Designing a minibinder for a BSD domain-containing protein

How can a small helical protein grip a surface that mixes greasy side chains with charged and polar ones? Covering hydrocarbon is generally rewarding, but covering a charge strips away water that a partner must replace. That is the problem at this site on a BSD domain-containing protein from Effrenium voratum, where helices and a proline-bearing loop offer nonpolar patches among several glutamates.

Target sequence: MGASPSAGTELPSLDAAGRARLRRIEPWTEIVRKVQRMGGSQEELGEEEVLRVFAAAEPGIQALAESPGEFMKNCPPAGPENSAAVLPSWAETLLEQQPGLKETRFRLVPAKLREEDFWDRYFAAVFHIIQLELQESAG

Starting binder: MSAATRARRLFRRMLRQRIRNYERKYGRKPTPEQRREFEEAYSGIYEFLKRLLEEKEERRRRRRQ

Predicted complex (target, then binder):
């Protein structure tokens, strides 16, 4: 049962509504903000900007891995010099959200790529798309 | 401000960062052959980003209804 929440004791918080919207697109909120920090920004993006950046980036991100062939073309090796700090939970959640990515991974790992290599390539390409959209929104 | 110009700028930035990271790790510049290999490896993502930017321009025109 809902506790009696106070029937209008306080005005609704815009922060609370904003946080609810950002949670609905997790892990993308964390990913977008991480890419922003990697670019050296001192200020964190607001709720509207995170949502706008993700909405703009999502079609490109989905297209990255529509098939094994597209993945291999669009997601080059990150290089031994790069180290992408990604959370394992991100990969797990993205596989559930994106059937095309799940199928592509199934066909490539382990036959053509090691598990770690697949995710390093994928997130490097994802970061590039998000960097592009962050620059577009900053203008 | 064209999509092609923006994509080319991004490509050059990515390539420069790749070369810088190579130099930091190995203490020398990549050979001309290695540089061409980096360029070819990144050509796929370059064409992909260019296409994305072109699609964004096309959608802006269509929003004029």
């Amino acid at each position: 049962m809902g506790a009696s929440p106070s029937a209008g004791t306080e005005l609704p918080s815009l922060d609370a509504a904003g946080r609810a919207r950002l949670r609905r697109i997790e892990p993308w909120t964390e990913i977008v903000r991480k890419v922003q920090r990697m670019g050296g920004s001192q200020e964190e993006l607001g709720e509207e900007e995170v949502l706008r950046v993700f909405a703009a980036a999502e079609p490109g991100i989905q297209a990255l891995a529509e098939s094994p062939g597209e993945f291999m073309k669009n997601c080059p090796p990150a290089g031994p010099e790069n180290s992408a700090a990604v959370l394992p939970s991100w990969a797990e959640t993205l596989l559930e959200q994106q059937p095309g990515l799940k199928e592509t991974r199934f066909r490539l790992v382990p036959a053509k790529l090691r598990e770690e290599d697949f995710w390093d390539r994928y997130f490097a390409a994802v970061f590039h798309i998000i960097q592009l959209e962050l620059q577009e929104s900053a203008g | 401000m064209s999509a092609a110009t923006r994509a080319r700028r991004l490509f050059r930035r990515m390539l420069r960062q790749r070369i810088r990271n190579y130099e930091r790790k190995y203490g020398r510049k990549p050979t001309p052959e290695q540089r061409r290999e980096f360029e070819e490896a990144y050509s796929g993502i370059y064409e992909f980003l260019k296409r994305l930017l072109e699609e964004k321009e096309e959608r802006r025109r269509r929003r004029r209804q």

All structures and binding effects here are computed predictions, not experimental findings. Each candidate is made from the template, the best design so far, and judged against it. Substitutions are always in the binder, which has two helices.

1. We begin with I to L at position 45, in the second helix, where isoleucine rests against target P76 and A125. Does this weaken or strengthen the predicted association? Result: It strengthens it greatly, and this candidate becomes the template. L45 keeps target P76 and trades A125 for N74 and H128, while binder K25 gains target P80. The two side chains are isomers, so the benefit probably comes from shape, with leucine branching farther from the backbone.

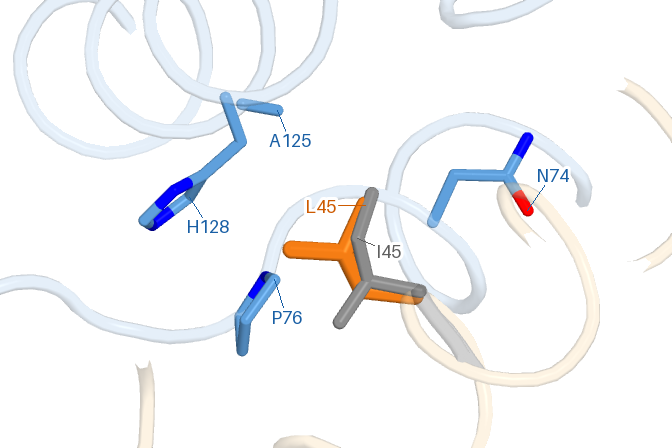
I to L at position 45, with the old side chain gray, the new one orange, and target N74, P76, A125 and H128 blue. Each close-up shows one of several predicted models, with close polar atoms joined by dashes; the discussion ignores those that don't recur across predictions.

2. Take L to Y at position 45, where leucine meets target N74, P76 and H128. Is this candidate predicted to bind more strongly than the template? Result: No, far more weakly. It cannot be placed reliably on the target. A rigid ring with a hydroxyl may fit poorly in the space that suits leucine.

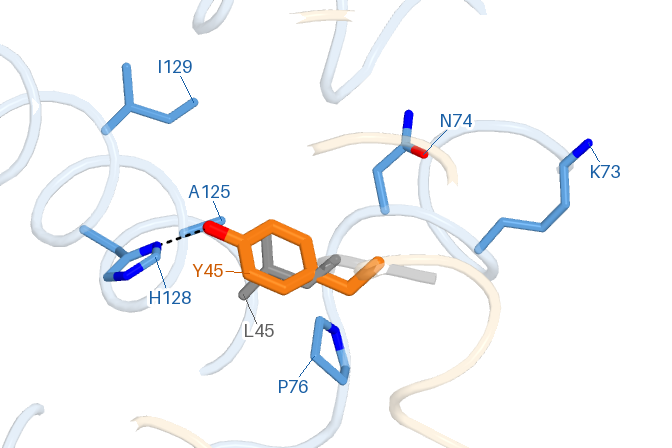
L to Y at position 45, among target N74, P76, A125 and H128.

3. Binder L49, in the second helix, lies against target L132. Up, down or flat: where does predicted binding go after L to R at position 49? Result: Far down. No dependable bound arrangement emerges. Arginine plausibly brings both excess length and an unpaired charge to a hydrophobic contact.

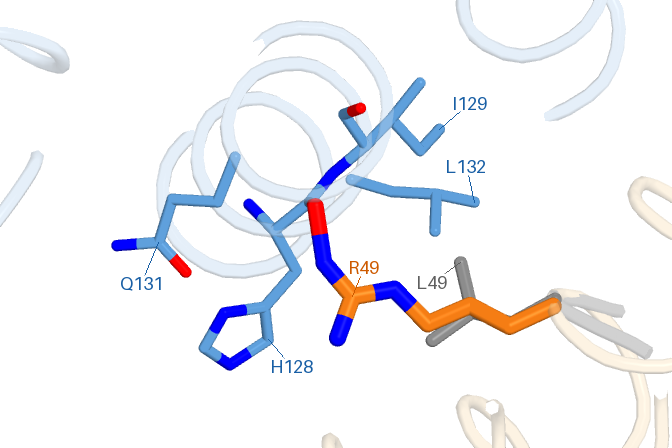
L to R at position 49, with target H128, I129, Q131 and L132.

4. Consider M to Q at position 1, R to K at position 28, L to H at position 45 and E to R at position 55. Of the old residues, only L45 steadily touches the target, at N74, P76 and H128. What is this set likely to do to binding? Result: It is predicted to diminish it sharply, leaving the binder's placement uncertain. Putting polar histidine at a nonpolar contact is the natural suspect, although that substitution is not tested alone.

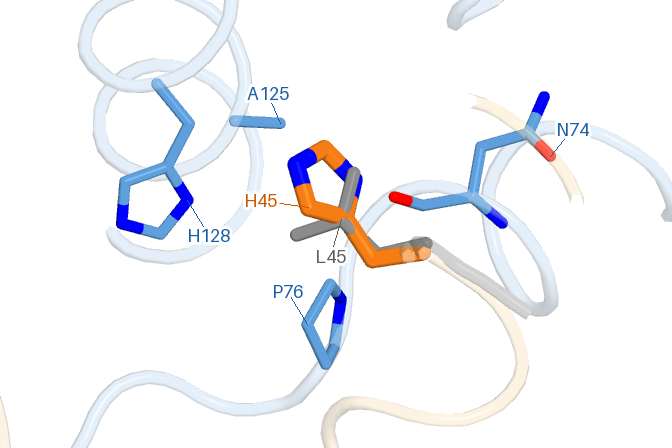
L to H at position 45, with target N74, P76, A125 and H128.

5. Now combine R to K at position 18, Y to K at position 42, L to F at position 45 and L to I at position 52. Binder R18 grazes target P77 and G79, Y42 meets target P76, L45 meets target N74, P76 and H128, and L52 covers target G60. Can we make these substitutions without expecting to lose binding? Result: No, predicted binding drops steeply. Without a trustworthy complex we cannot assign blame, though changing both neighbours of target P76 may disrupt the packing there.

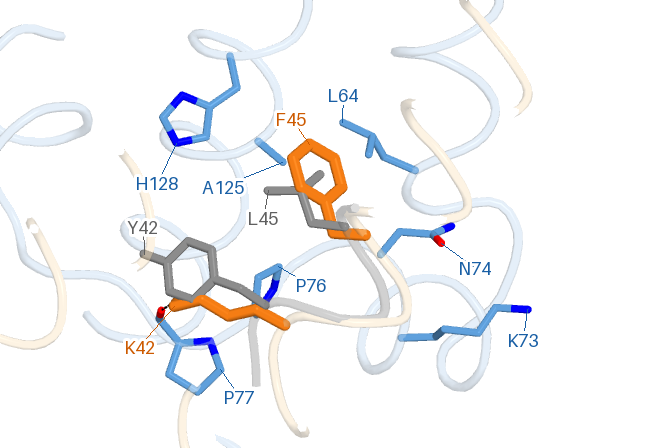
L to F at position 45 and Y to K at position 42, near target N74, P76, P77 and H128.

6. Take R to E at position 6, L to E at position 10, Q to H at position 17 and L to F at position 45. Binder R6 forms a salt bridge with target E136, L10 meets target L132, Q17 skims target N82 and H128, and L45 meets target N74, P76 and H128. How would you characterise the effect? Result: Strongly unfavourable, as modelled binding suffers. F45 keeps leucine's partners, adding target A125 and a hydrogen bond between its backbone and that of target K73. Both new glutamates lie against target L132, which binder L53 leaves, and binder K56 now pairs with target E136. Acids on a greasy patch of an acidic surface may outweigh the added contacts.

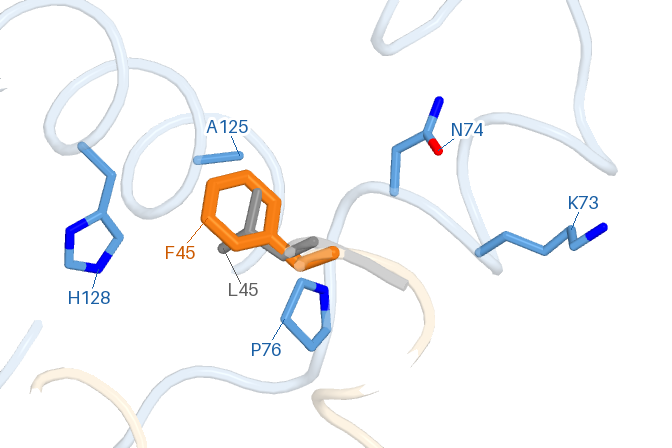
L to F at position 45, with target K73, N74, P76, A125 and H128.

7. Binder M14, in the first helix, leans on target H128. Does M to V at position 14 weaken or strengthen the computed association? Result: It weakens it. V14 still reaches target H128, and binder K25 gains target E81, so the contacts do not explain the loss. Perhaps the shorter valine covers the histidine less well.

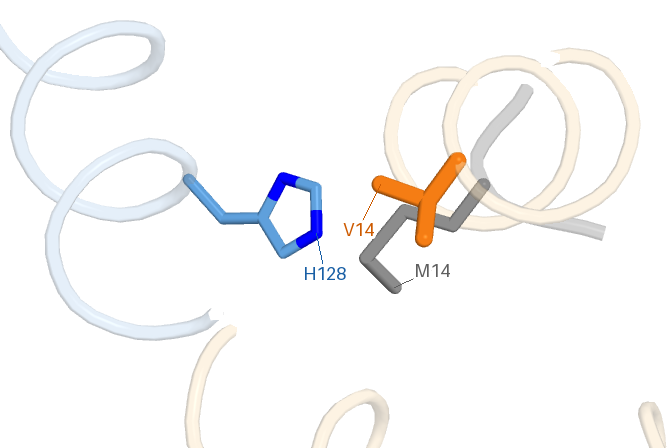
M to V at position 14, beside target H128.

8. Binder G44, in the second helix, only brushes target K73 and N74. Does G to Y at position 44 give a stronger predicted binder than the template? Result: No, a much weaker one. Y44 lies against target K73, binder N21 gains a hydrogen bond to target E81, and binder R51 no longer sits near the like charge of K73. These changes look helpful and leave the result unexplained.

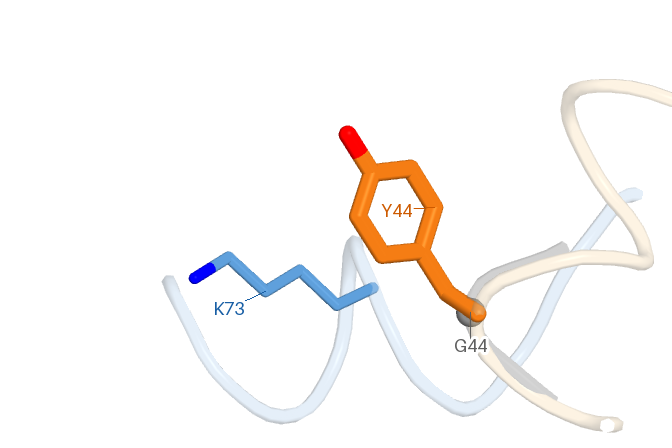
G to Y at position 44, beside target K73.

9. Consider L to Y at position 49, where leucine contacts target L132. Is computed binding up, down or flat? Result: Down, by a wide margin, and the binder finds no convincing seat. Tyrosine and arginine both fare badly here, suggesting little tolerance for large side chains with polar ends.

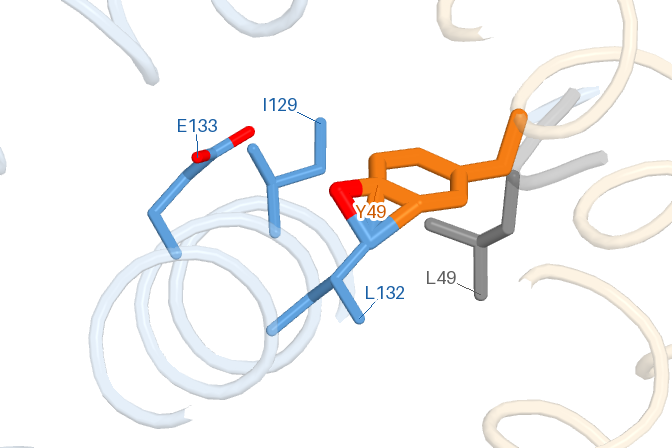
L to Y at position 49, with target I129, L132 and E133.

10. Binder F48, in the second helix, spreads across target G60, A63, L64, N74 and I129. What is F to L at position 48 likely to do to binding? Result: Likely nothing, as the prediction is about the same and the template stays. L48 contacts just target L64, binder L45 loses target N74, and binder R51 is no longer close to target K73. Apparently a medium hydrophobic side chain suffices, despite the ring's broader reach.

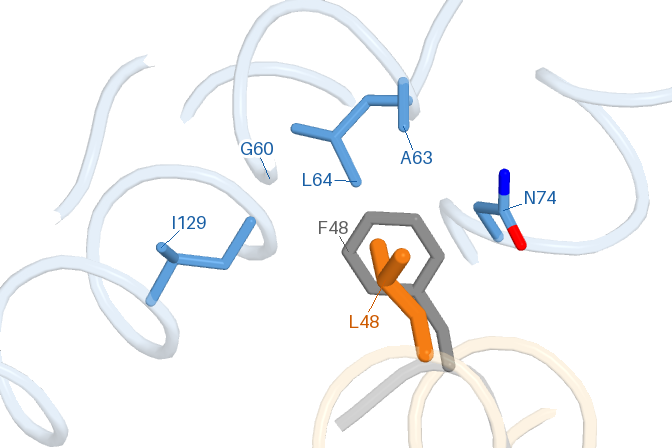
F to L at position 48, among target G60, A63, L64, N74 and I129.

11. Combine R to M at position 18, N to S at position 21, A to Y at position 41 and R to N at position 51. Binder R18 grazes target P77 and G79, N21 meets target E81, A41 skims target P76 and P77, and R51 sits near target K73. Can we make this candidate and expect to keep binding? Result: No, predicted binding falls heavily. M18 brushes target P77, Y41 presses on it, S21 meets target P80, and N51 has no lasting partner. Tyrosine may crowd the loop, but no single cause is isolated.

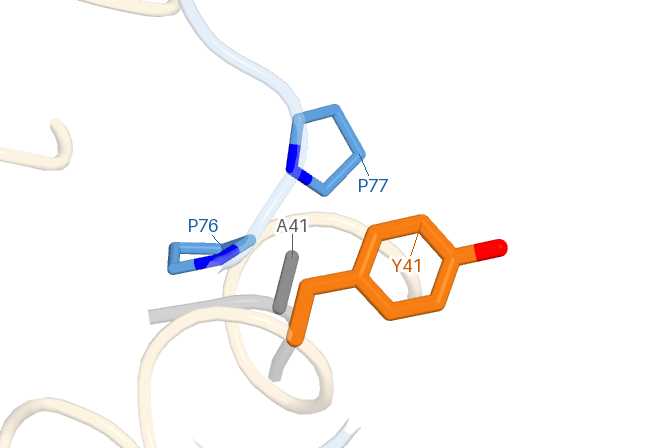
A to Y at position 41, with target P76 and P77.

12. Binder Q17, in the first helix, makes glancing contact with target N82 and H128. How would you characterise Q to L at position 17? Result: Unfavourable, as predicted binding suffers. L17 has no persistent target contact. This rim position may be exposed enough to water to prefer glutamine's amide.

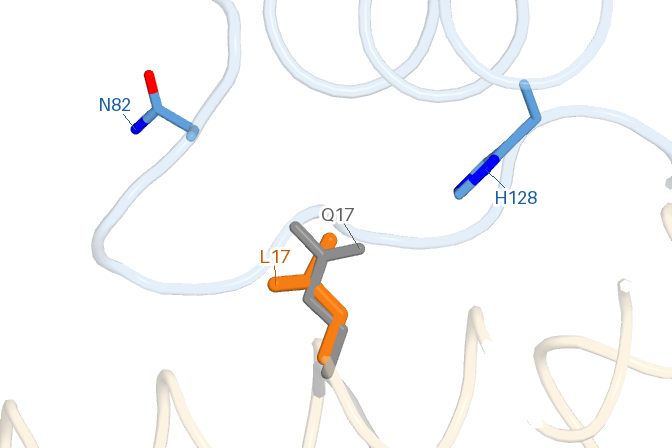
Q to L at position 17, with target N82 and H128.

13. Binder R60, late in the second helix, forms a salt bridge with target E136. Does R to N at position 60 weaken or strengthen the modelled association? Result: It does neither appreciably, and the template stays. N60 makes no steady contact. The bridge seems dispensable, perhaps because water competes well for such charges.

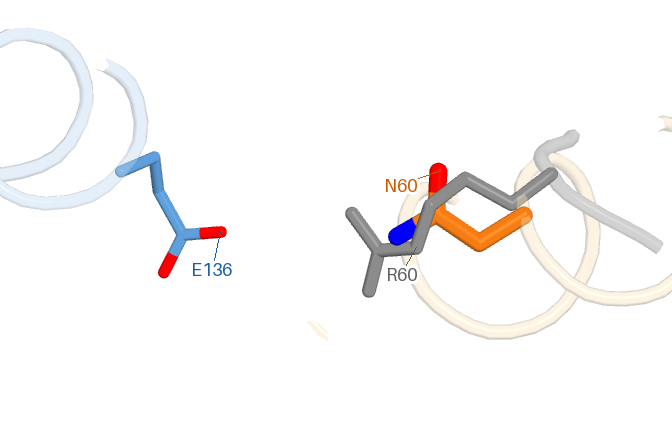
R to N at position 60, with target E136.

14. Take M to I at position 14, K to H at position 25, F to L at position 48 and L to A at position 49. Binder M14 meets target H128, K25 meets target P80, F48 spans target G60, A63, L64, N74 and I129, and L49 meets target L132. Is this candidate a stronger predicted binder than the template? Result: Yes, far stronger, and all four substitutions enter the new template. I14 keeps target H128, H25 covers target P80 and E81, L48 meets target A63 and N74, and A49 only grazes target L132. Binder R6 and L10 gain packing against target E136 and Q131 respectively, while L45 loses target N74 and P76, and R60 loses its bridge. Smaller side chains may let the helices settle differently. Since L48 alone was neutral, the gain presumably needs one or more of its companions.

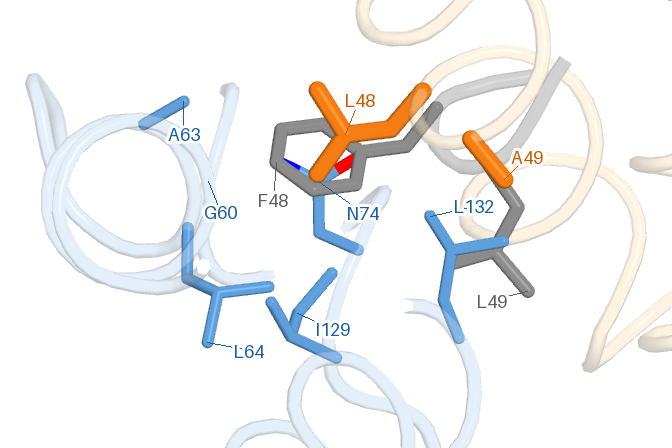
F to L at position 48 and L to A at position 49, among target A63, L64, N74, I129 and L132.

15. Consider L to F at position 10, I to L at position 14, Y to F at position 26 and L to E at position 48. Binder L10 touches target Q131 and L132, I14 touches target H128, Y26 touches target P80, and L48 touches target A63 and N74. Up, down or flat for predicted binding? Result: Far down, with no reliable bound structure. Burying a carboxylate at position 48 is a plausible cause, though the other substitutions may contribute.

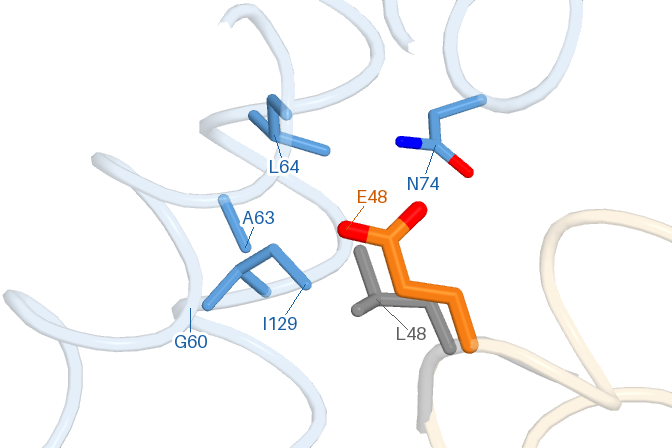
L to E at position 48, overlaid on the template's pose, with target G60, A63, L64, N74 and I129.

16. Now combine I to L at position 14, Y to L at position 22, L to A at position 48 and R to Y at position 51. Binder I14 meets target H128 and L48 meets target A63 and N74, while Y22 skims target E81 and R51 skims target A63 and E70. What is this likely to do to binding? Result: It is expected to diminish it greatly, and the docking becomes uncertain. Alanine may leave a hydrophobic patch underfilled, but its effect cannot be separated from the rest.

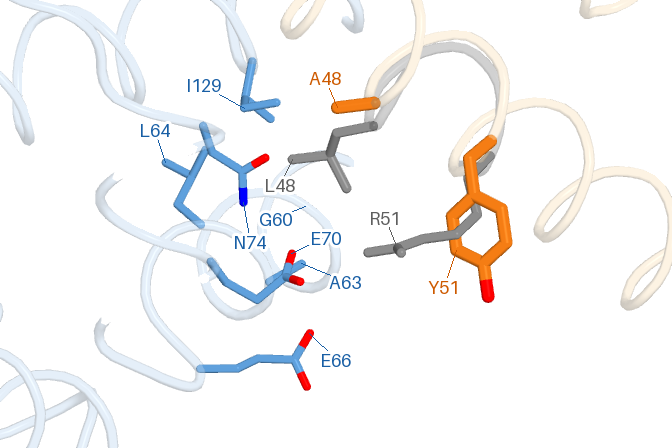
L to A at position 48 and R to Y at position 51, overlaid on the template's pose, with target A63, L64, E70 and N74.

17. Take Y to L at position 42, L to Y at position 45, L to Y at position 48 and L to V at position 52. In that order, the old residues contact target P76, H128, A63 with N74, and G60. Can we make these substitutions without expecting to lose binding? Result: No, computed binding drops sharply. L42 loses steady contact, Y45 keeps target H128, Y48 moves to target G60, I129 and L132, and V52 moves to target L132. Contacts shift elsewhere too, including binder R6 losing its packing against target E136, which suggests that the new rings displace the binder.

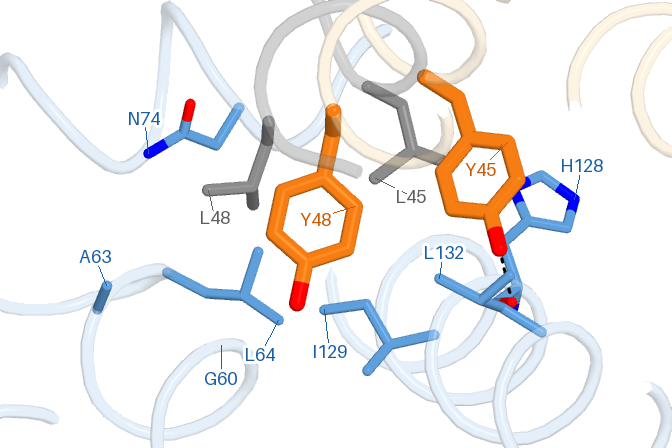
L to Y at positions 45 and 48, among target G60, A63, N74, H128, I129 and L132.

The best design overall is candidate 14, predicted to bind far better than the start. It carries I14, H25, L45, L48 and A49.

Final binder: MSAATRARRLFRRILRQRIRNYERHYGRKPTPEQRREFEEAYSGLYELAKRLLEEKEERRRRRRQ

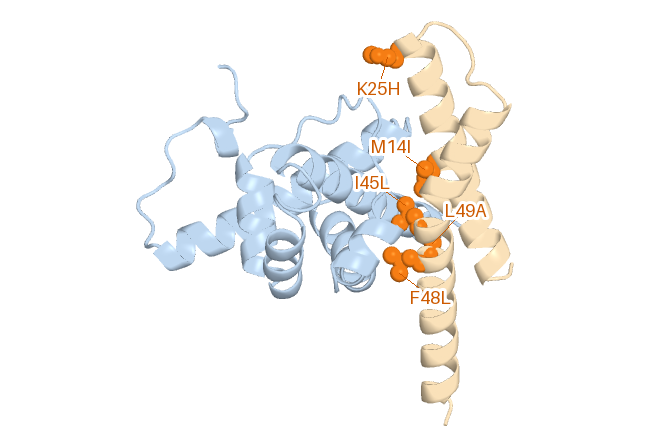
The whole final complex, with the target pale blue, the binder pale orange and the side chains that differ from the start as orange spheres.

What, then, does this target want? The predictions favor compact hydrophobic side chains at the centre. Leucine at binder position 45, facing target H128, has the clearest individual support. Position 48 accepts leucine or phenylalanine against target A63, L64 and their neighbours. Isoleucine at 14, histidine at 25 and alanine at 49 are favored as a group alongside L48, with their separate contributions unknown.

Around that centre, binder L10 and L53 cover target L132, and L52 covers target G60. Binder A41 and Y42 hold target P76, while N21, H25 and Y26 line the target loop at P80 and E81. Binder R6 and K56 supply positive charges for target E136 and E133, though these surrounding positions are never tested singly, and the charge at 60 appears optional.

The predictions disfavor tyrosine at binder positions 44, 45 and 49, arginine at 49, valine at 14 and leucine at 17. Other rings at 45, acids at 6, 10 or 48, and alanine or tyrosine at 48 are suspect only from combined substitutions. Added contacts alone are a poor guide here, and the modelled site seems to reward fit over bulk.